# A helical minibinder on the sheet of a gp53-like domain

The target, a gp53-like domain-containing protein from Megamonas: MRHRTTFIHSSSGNNLGEFNYNEKGYYWKLPNGLIFQWGYIKAEHGAGHGTDYVEFPISFTNKAIMGTGNVSNSTTGLDYNSGGVDNLTTKGMKISCDNPGAYWLAIGN

The starting design, a 64-residue minibinder: MSEERPFERIKSYADLIEALHELSEGYESDPEEFERRLEEFLEVLEEIAEDEDSELGRFLREAA

Computed backbone of the complex, before any changes:
């Protein structure tokens, strides 16, 4: 099945932007021009931690502004959750993660 | 006053990550429910962006 873009509008006629997903994760192009991308990346490291490269579901059109990974409210206060992003580009980022994987988020335009 | 918002109130990037992942789980199980939740989530983001005391709100306004 070809990838499809879902356009979502409220009953008031407001544009809710475009939401879709692929094997790399989810993306949402907000009406104001921001793009949120997020997903889960599996990690299979012998030591239980390491780095992995996240390829974004789509490329940001102008700039990747922010990225983060291994952040979870259920693990608030764990240091390795807070320090894990390098090489943030429009196409992806390198994150620090543990087995079994990491939740990640990137925001840009 | 709404009885329920999509997920919890969002104050930080960690809250945002959790809310987005909960939203995507709803998509897999019930696409019609997902559309309602997406609309509610956008309303929450707009409220955050209007809150001048919110650091996340400032980020959302500046990034746009």

Let us begin with the site, a largely hydrophobic face formed mostly by the target's strands. Binder helix 2 lay across target Phe36, Trp38, Tyr103 and Leu105, reaching Met66 at one end and Phe19 and Tyr21 at the other. Helix 3 covered target Trp28 and Leu16, and helix 4 met target Leu34, Ile65, Met66 and Ile107.

Every structure and binding outcome here was predicted by computation, and none was measured in an assay. Each candidate was made from the running best and compared with it.

## Helix 3 and the patch around target Trp38

The first candidate, p.Glu46Asp, was a better predicted binder and became the running best. The change shortened an acidic side chain in helix 3, and neither version kept in touch with the target. Elsewhere, binder Leu23 gained contact with target Trp28, so any benefit was probably indirect.

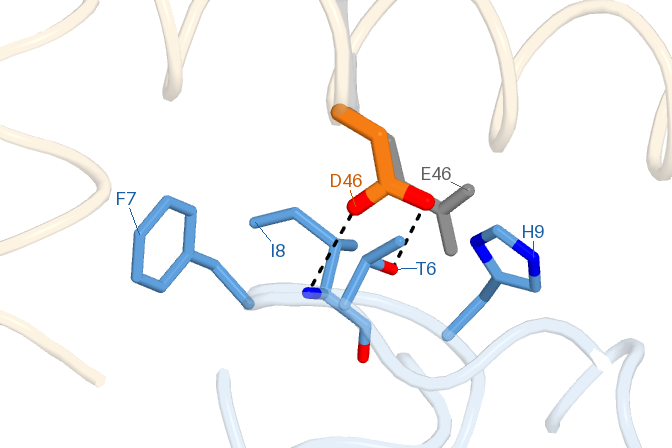
The p.Glu46Asp change near target Phe7, Ile8 and His9, with the old side chain gray, the new one orange and target residues blue. In every panel, a dashed line is a polar contact in that particular model; the text counts only contacts that most of the models share.

Next came p.Ile17Leu + p.His21Gln, in helix 2. The modelled interface improved, and both changes were carried forward. Binder Ile17 had touched target Thr68 and Leu105, whereas leucine reached Trp38, Tyr103, Trp104 and Leu105. Binder Gln21 kept the histidine's contact with target Tyr103 but gave up Trp38 and a hydrogen bond to the Gly39 backbone. Binder Ser24 also gained a hydrogen bond to target Trp38. Leucine's fit among the aromatic residues may have helped, but the pair was not separated.

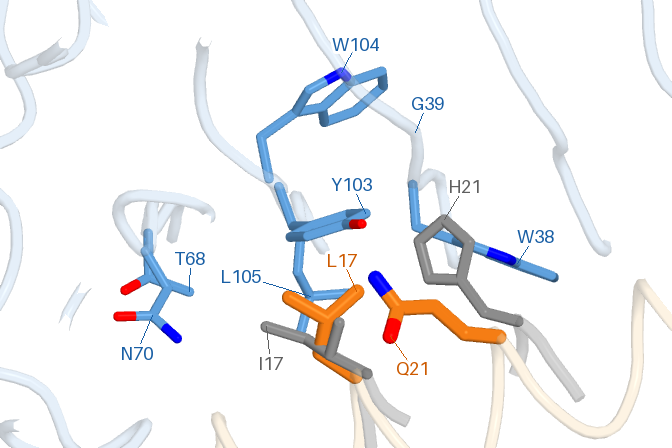
The p.Ile17Leu + p.His21Gln changes beside target Trp38, Tyr103, Trp104 and Leu105.

With p.Leu17Val, the modelled interface deteriorated sharply. Valine still met target Tyr103 and Leu105 but fell short of Trp38 and Trp104, and new helix 3 contacts with target Ile8 did not compensate. Like isoleucine, valine branches next to the backbone, so we can infer that this patch suits leucine's more distant fork.

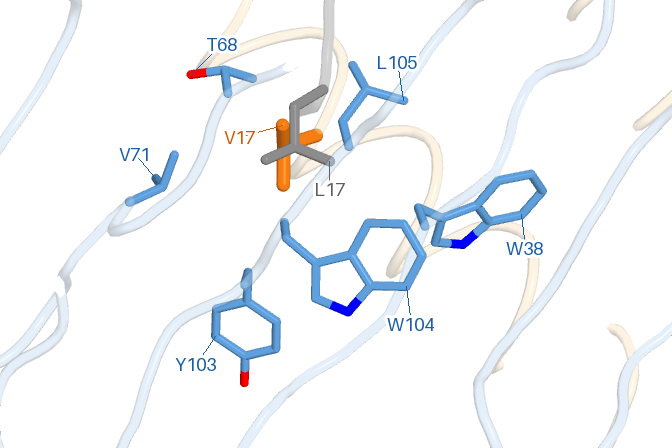
The p.Leu17Val change with target Trp38, Tyr103, Trp104 and Leu105.

## Around target Trp28 and Met66

In helix 3, p.Leu42Ile gave a poorer predicted binder. Leucine had nestled among target Leu16, Trp28, Leu30 and Pro31. Isoleucine missed Leu30, and binder Ala63 parted from target Leu34. Since the two side chains are isomers, shape probably mattered more than size in this setting.

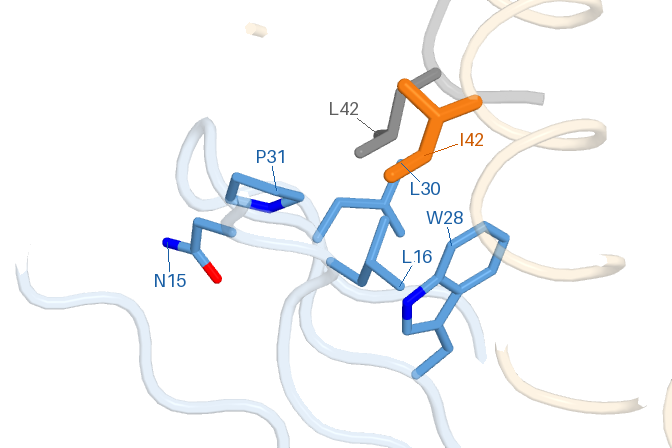
The p.Leu42Ile change among target Leu16, Trp28, Leu30 and Pro31.

The candidate p.Glu3Leu + p.Tyr13Pro was a much poorer predicted binder. Position 3, in helix 1, stayed clear of the target. In helix 2, proline touched target Met66 as tyrosine had, while binder Leu23 lost target Trp28. Proline removes an aromatic ring and constrains the backbone, but we cannot assign the loss to either change alone.

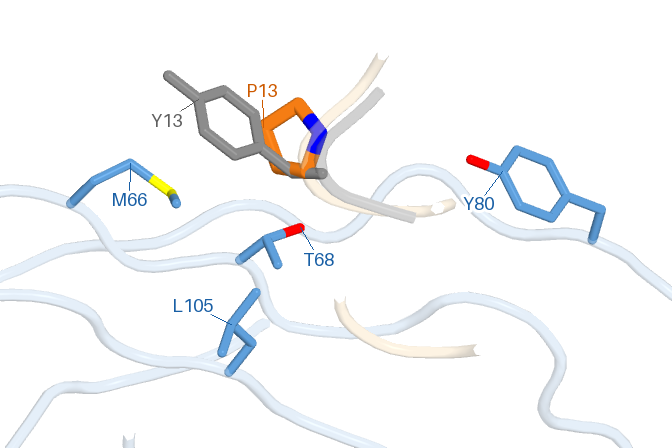
The p.Tyr13Pro change near target Met66, Thr68, Tyr80 and Leu105.

Under p.Leu23Met + p.Leu42Ile + p.Ala63Trp, the modelled interface deteriorated greatly. Binder Met23 did not maintain leucine's contact with target Trp28. Binder Ile42 left target Leu30 and Pro31 for Ile8 and His9, and bulky Trp63 in helix 4 exchanged target Leu34 for Lys63 and Ile65. Together these shifts suggest a binder seated differently on the sheet.

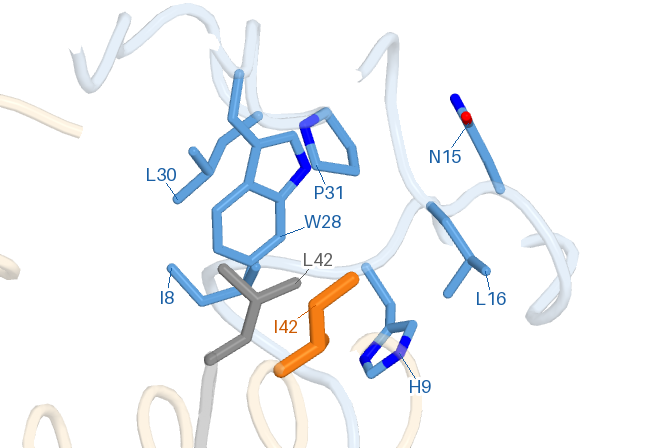
The p.Leu42Ile change with target Ile8, His9, Leu16, Trp28, Leu30 and Pro31.

Then came p.Leu23Phe, a far poorer predicted binder. Like methionine, phenylalanine failed to hold target Trp28. Its helix 2 neighbours suffered too: binder Leu17 lost target Trp38, and binder Leu20 lost target Trp28. The larger, rigid ring may have disturbed how the whole helix lay.

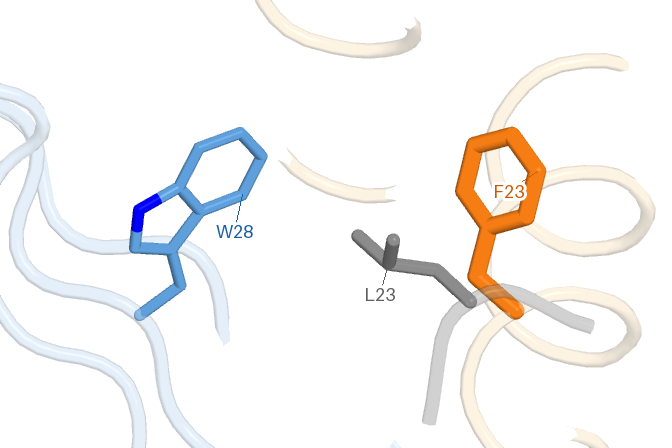
The p.Leu23Phe change next to target Trp28.

What about p.Leu45Lys, in helix 3? The modelled interface deteriorated markedly. Leucine had rested against target Phe36, while lysine touched target Leu30 instead. The likely cost was losing that aromatic partner and bringing a charge into greasy surroundings, where it would be poorly hydrated.

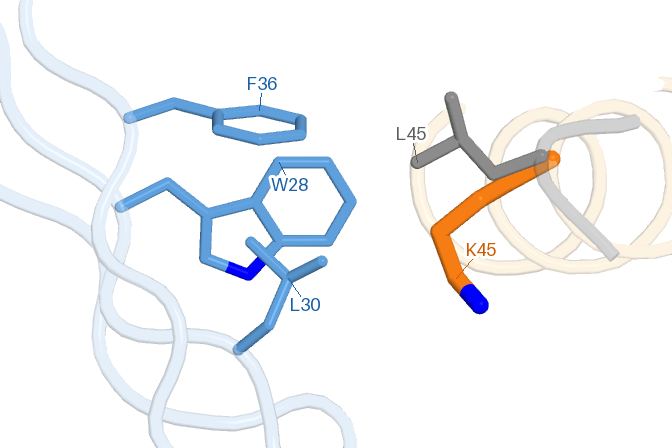
The p.Leu45Lys change with target Trp28, Leu30 and Phe36.

Back in helix 2, p.Tyr13Glu + p.Leu16Val produced a much poorer predicted binder. Glutamate kept target Met66 and added Thr68, and valine kept target Phe36 and Leu105. Farther away, binder Leu23 lost target Trp28 and binder Leu42 lost target Pro31. A charge beside methionine or a smaller hydrophobic side chain could each have contributed, though the retained contacts do not settle it.

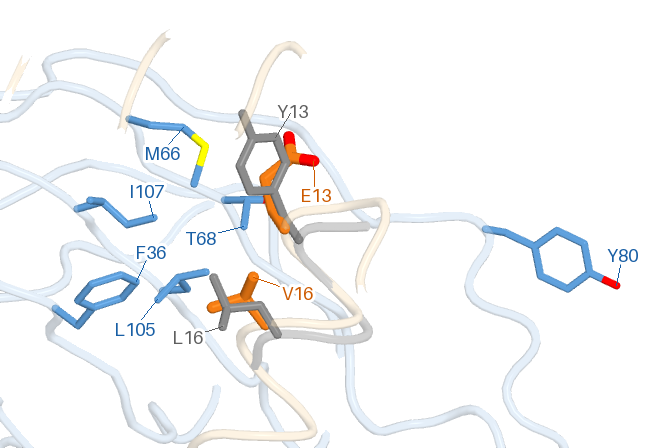
The p.Tyr13Glu + p.Leu16Val changes near target Phe36, Met66, Thr68 and Leu105.

The modelled interface deteriorated with p.Leu42Tyr. Tyrosine kept target Leu16, Trp28 and Pro31 but, like isoleucine, missed Leu30. Binder Leu20 and Leu23 both came away from target Trp28, so the ring seems to have unsettled its neighbours without filling leucine's place.

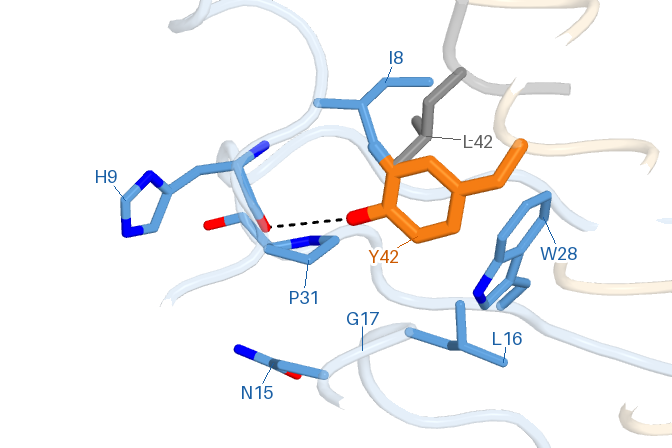
The p.Leu42Tyr change among target Leu16, Trp28 and Pro31.

The pair p.Tyr13Pro + p.Phe41Met made a poorer predicted binder. Each new residue kept its predecessor's target partner, Met66 for position 13 and Trp28 for position 41 in helix 3. The losses lay elsewhere: binder Leu23 left target Trp28, binder Phe59 left target Ile107, and binder Ser24 lost its hydrogen bond to target Trp38. That suggests a small, widespread shift.

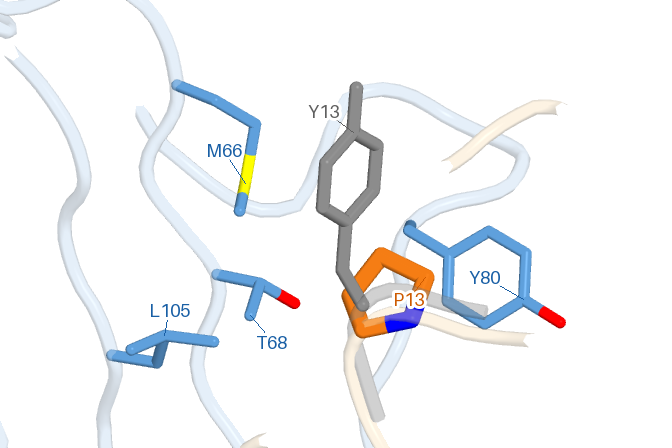
The p.Tyr13Pro change with target Met66, Thr68 and Leu105 nearby.

## The Phe19 edge and the neighbouring aromatic residues

With p.Phe34His, in helix 3, we got a far poorer predicted binder. Phenylalanine had lain against target Phe19, but the variant could not be placed reliably on the target, so its contacts are unknown. Histidine is smaller and more polar, and plausibly could not replace that hydrophobic pairing.

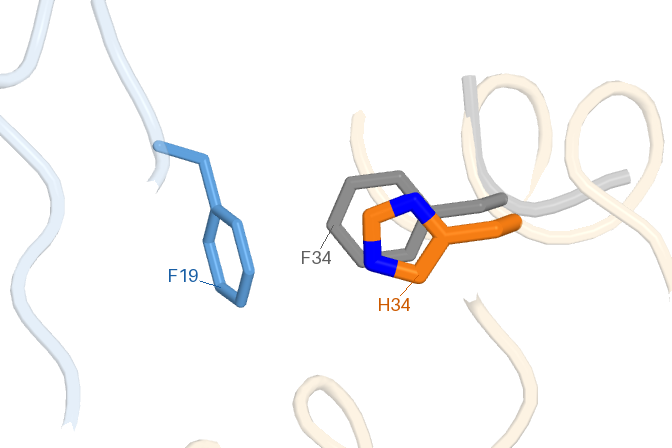
The p.Phe34His change beside target Phe19, with the variant laid onto the earlier design's pose.

For p.Pro6Lys + p.Ser24Ala + p.Leu38Ala, the modelled interface improved, and this candidate became the running best. Position 6, in helix 1, remained away from the target. Binder Ala24 kept target Tyr26 but lost serine's contact and hydrogen bond with Trp38. Binder Ala38 kept target Trp28 and released target Leu16.

Binder Leu20 also lost its backbone hydrogen bond to target Trp38, and binder Gln21 left target Tyr103. In exchange, binder Tyr27 formed a hydrogen bond to the backbone of target Phe19, and binder Glu28 met target Tyr21. Small, helix-favoring alanines may have let the binder settle toward this edge, although no single change can take the credit.

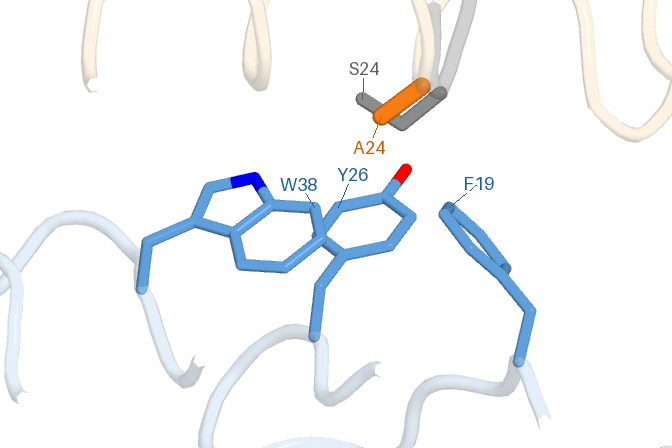
The p.Ser24Ala change near target Phe19, Tyr26 and Trp38.

On this background, p.Phe41Met left the modelled interface about as good as before and was not adopted. Methionine touched target Trp28 just as phenylalanine had, and binder Leu60 gained target Phe36. A flexible hydrophobic side chain could apparently stand in for the ring.

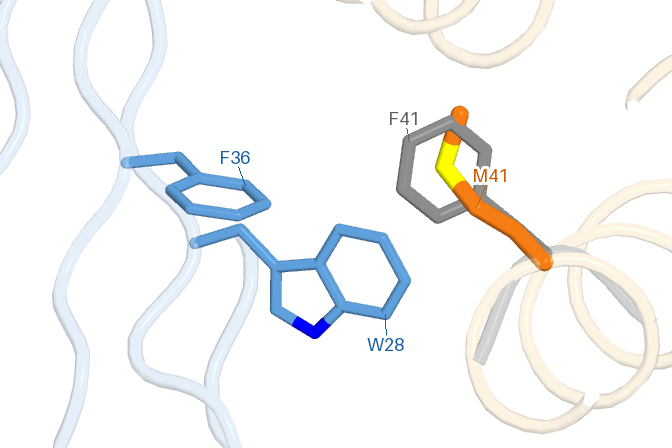
The p.Phe41Met change with target Trp28 and Phe36.

Also in helix 3, p.Arg37Leu yielded a poorer predicted binder. Neither residue had a lasting target contact, yet binder Tyr27 lost its hydrogen bond to target Phe19, and binder Leu42 lost target Pro31. Arginine may have supported the binder's own structure, but the contacts offer no direct explanation.

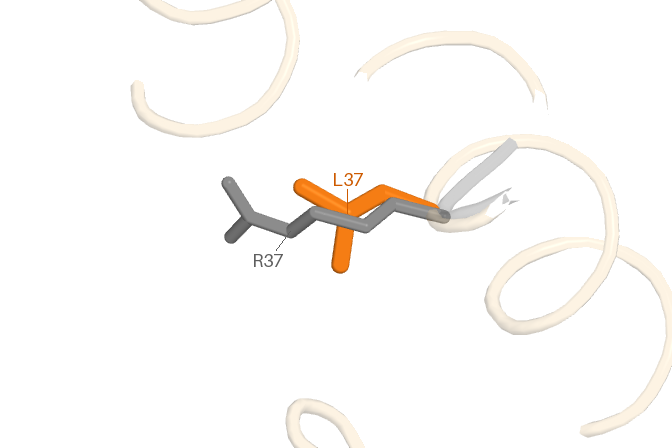
The p.Arg37Leu change, with no target residue close enough to be drawn.

The combination p.Tyr13His + p.Leu20Phe + p.Glu28Leu was a much poorer predicted binder. No dependable placement emerged, so we have only the old contacts. Binder Tyr13 had covered target Met66, and binder Leu20 had sat among target Trp28, Phe36 and Trp38. Glu28, in a binder loop, had touched target Met1 and hydrogen-bonded to Tyr21. A ring at position 20 could crowd the centre, and a leucine side chain at 28 cannot hydrogen-bond, but neither effect was isolated.

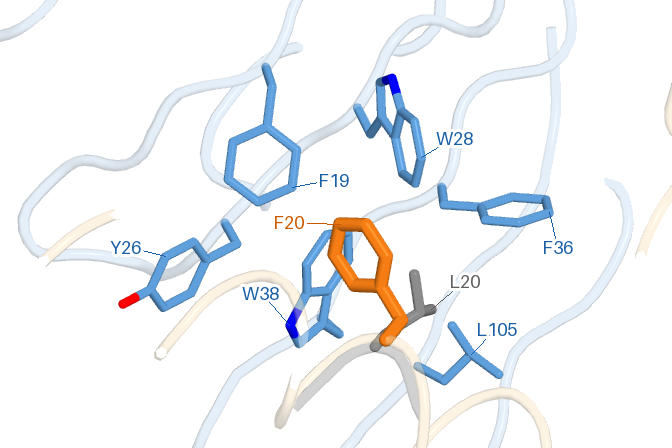
The p.Leu20Phe change among target Trp28, Phe36 and Trp38, with the variant laid onto the earlier design's pose.

With p.Tyr13Pro + p.Phe41Met + p.Leu42Ile, predicted binding was essentially unchanged, and the running best stayed. Binder Pro13 kept target Met66 and binder Met41 kept target Trp28, while binder Ile42 lost target Leu30 and Pro31. Helix 4 changed partners: its Phe59 released target Ile65 and Ile107, its Leu60 gained target Leu34 and Phe36, and its Glu62 formed a salt bridge with target Lys63. Those gains may have offset the losses. Pro13 and Ile42 had both appeared in poorer candidates, so their cost seems to depend on context.

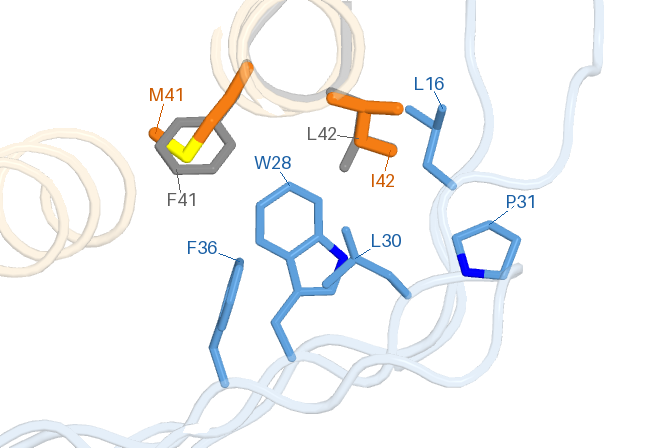
The p.Leu42Ile + p.Phe41Met changes near target Leu16, Trp28, Leu30, Pro31 and Phe36.

## The interface as a whole

The overall best carried p.Pro6Lys + p.Ile17Leu + p.His21Gln + p.Ser24Ala + p.Leu38Ala + p.Glu46Asp. It was a far better predicted binder than the start, with a confidently modelled interface.

Its sequence: MSEERKFERIKSYADLLEALQELAEGYESDPEEFERRAEEFLEVLDEIAEDEDSELGRFLREAA

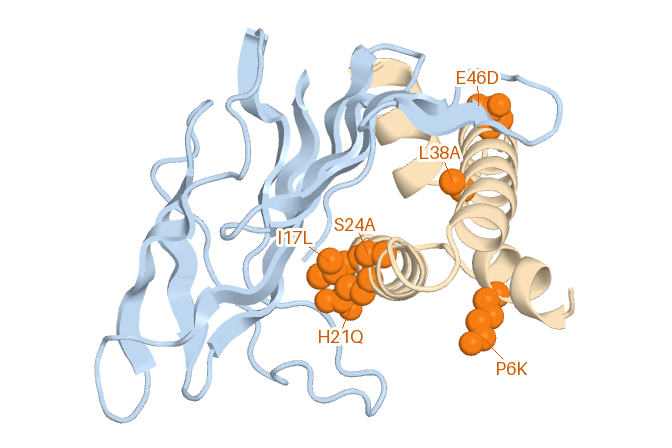
The final complex, with the target pale blue, the binder pale orange and side chains that differ from the start as orange spheres.

So what does this target want? The predictions favor a well-fitted hydrophobic surface over its Trp28, Phe36, Trp38 and Leu105. On binder helix 2, that meant leucine at 17 for the Trp38 patch and at 23 for Trp28. Leucines at 16 and 20 also lay in this core, though they were only changed in combinations. On helix 3, the predictions favor phenylalanine at 34 against target Phe19, leucine at 45 against target Phe36 and, less strictly, leucine at 42. Position 41 accepted phenylalanine or methionine.

Around that core, the favored design had alanines at 24 and 38, with Tyr13 and Phe59 covering target Met66. Its polar contacts sat at the rim, where binder Tyr27, Glu28 and Glu35 engaged target Phe19, Tyr21 and Arg4, respectively.

The predictions argue against shortening position 17, putting rings at 23 or 42, and bringing polar or charged groups to 34 or 45. They also favor keeping Asp46 and Arg37, both of which affected modelled binding without holding the target themselves.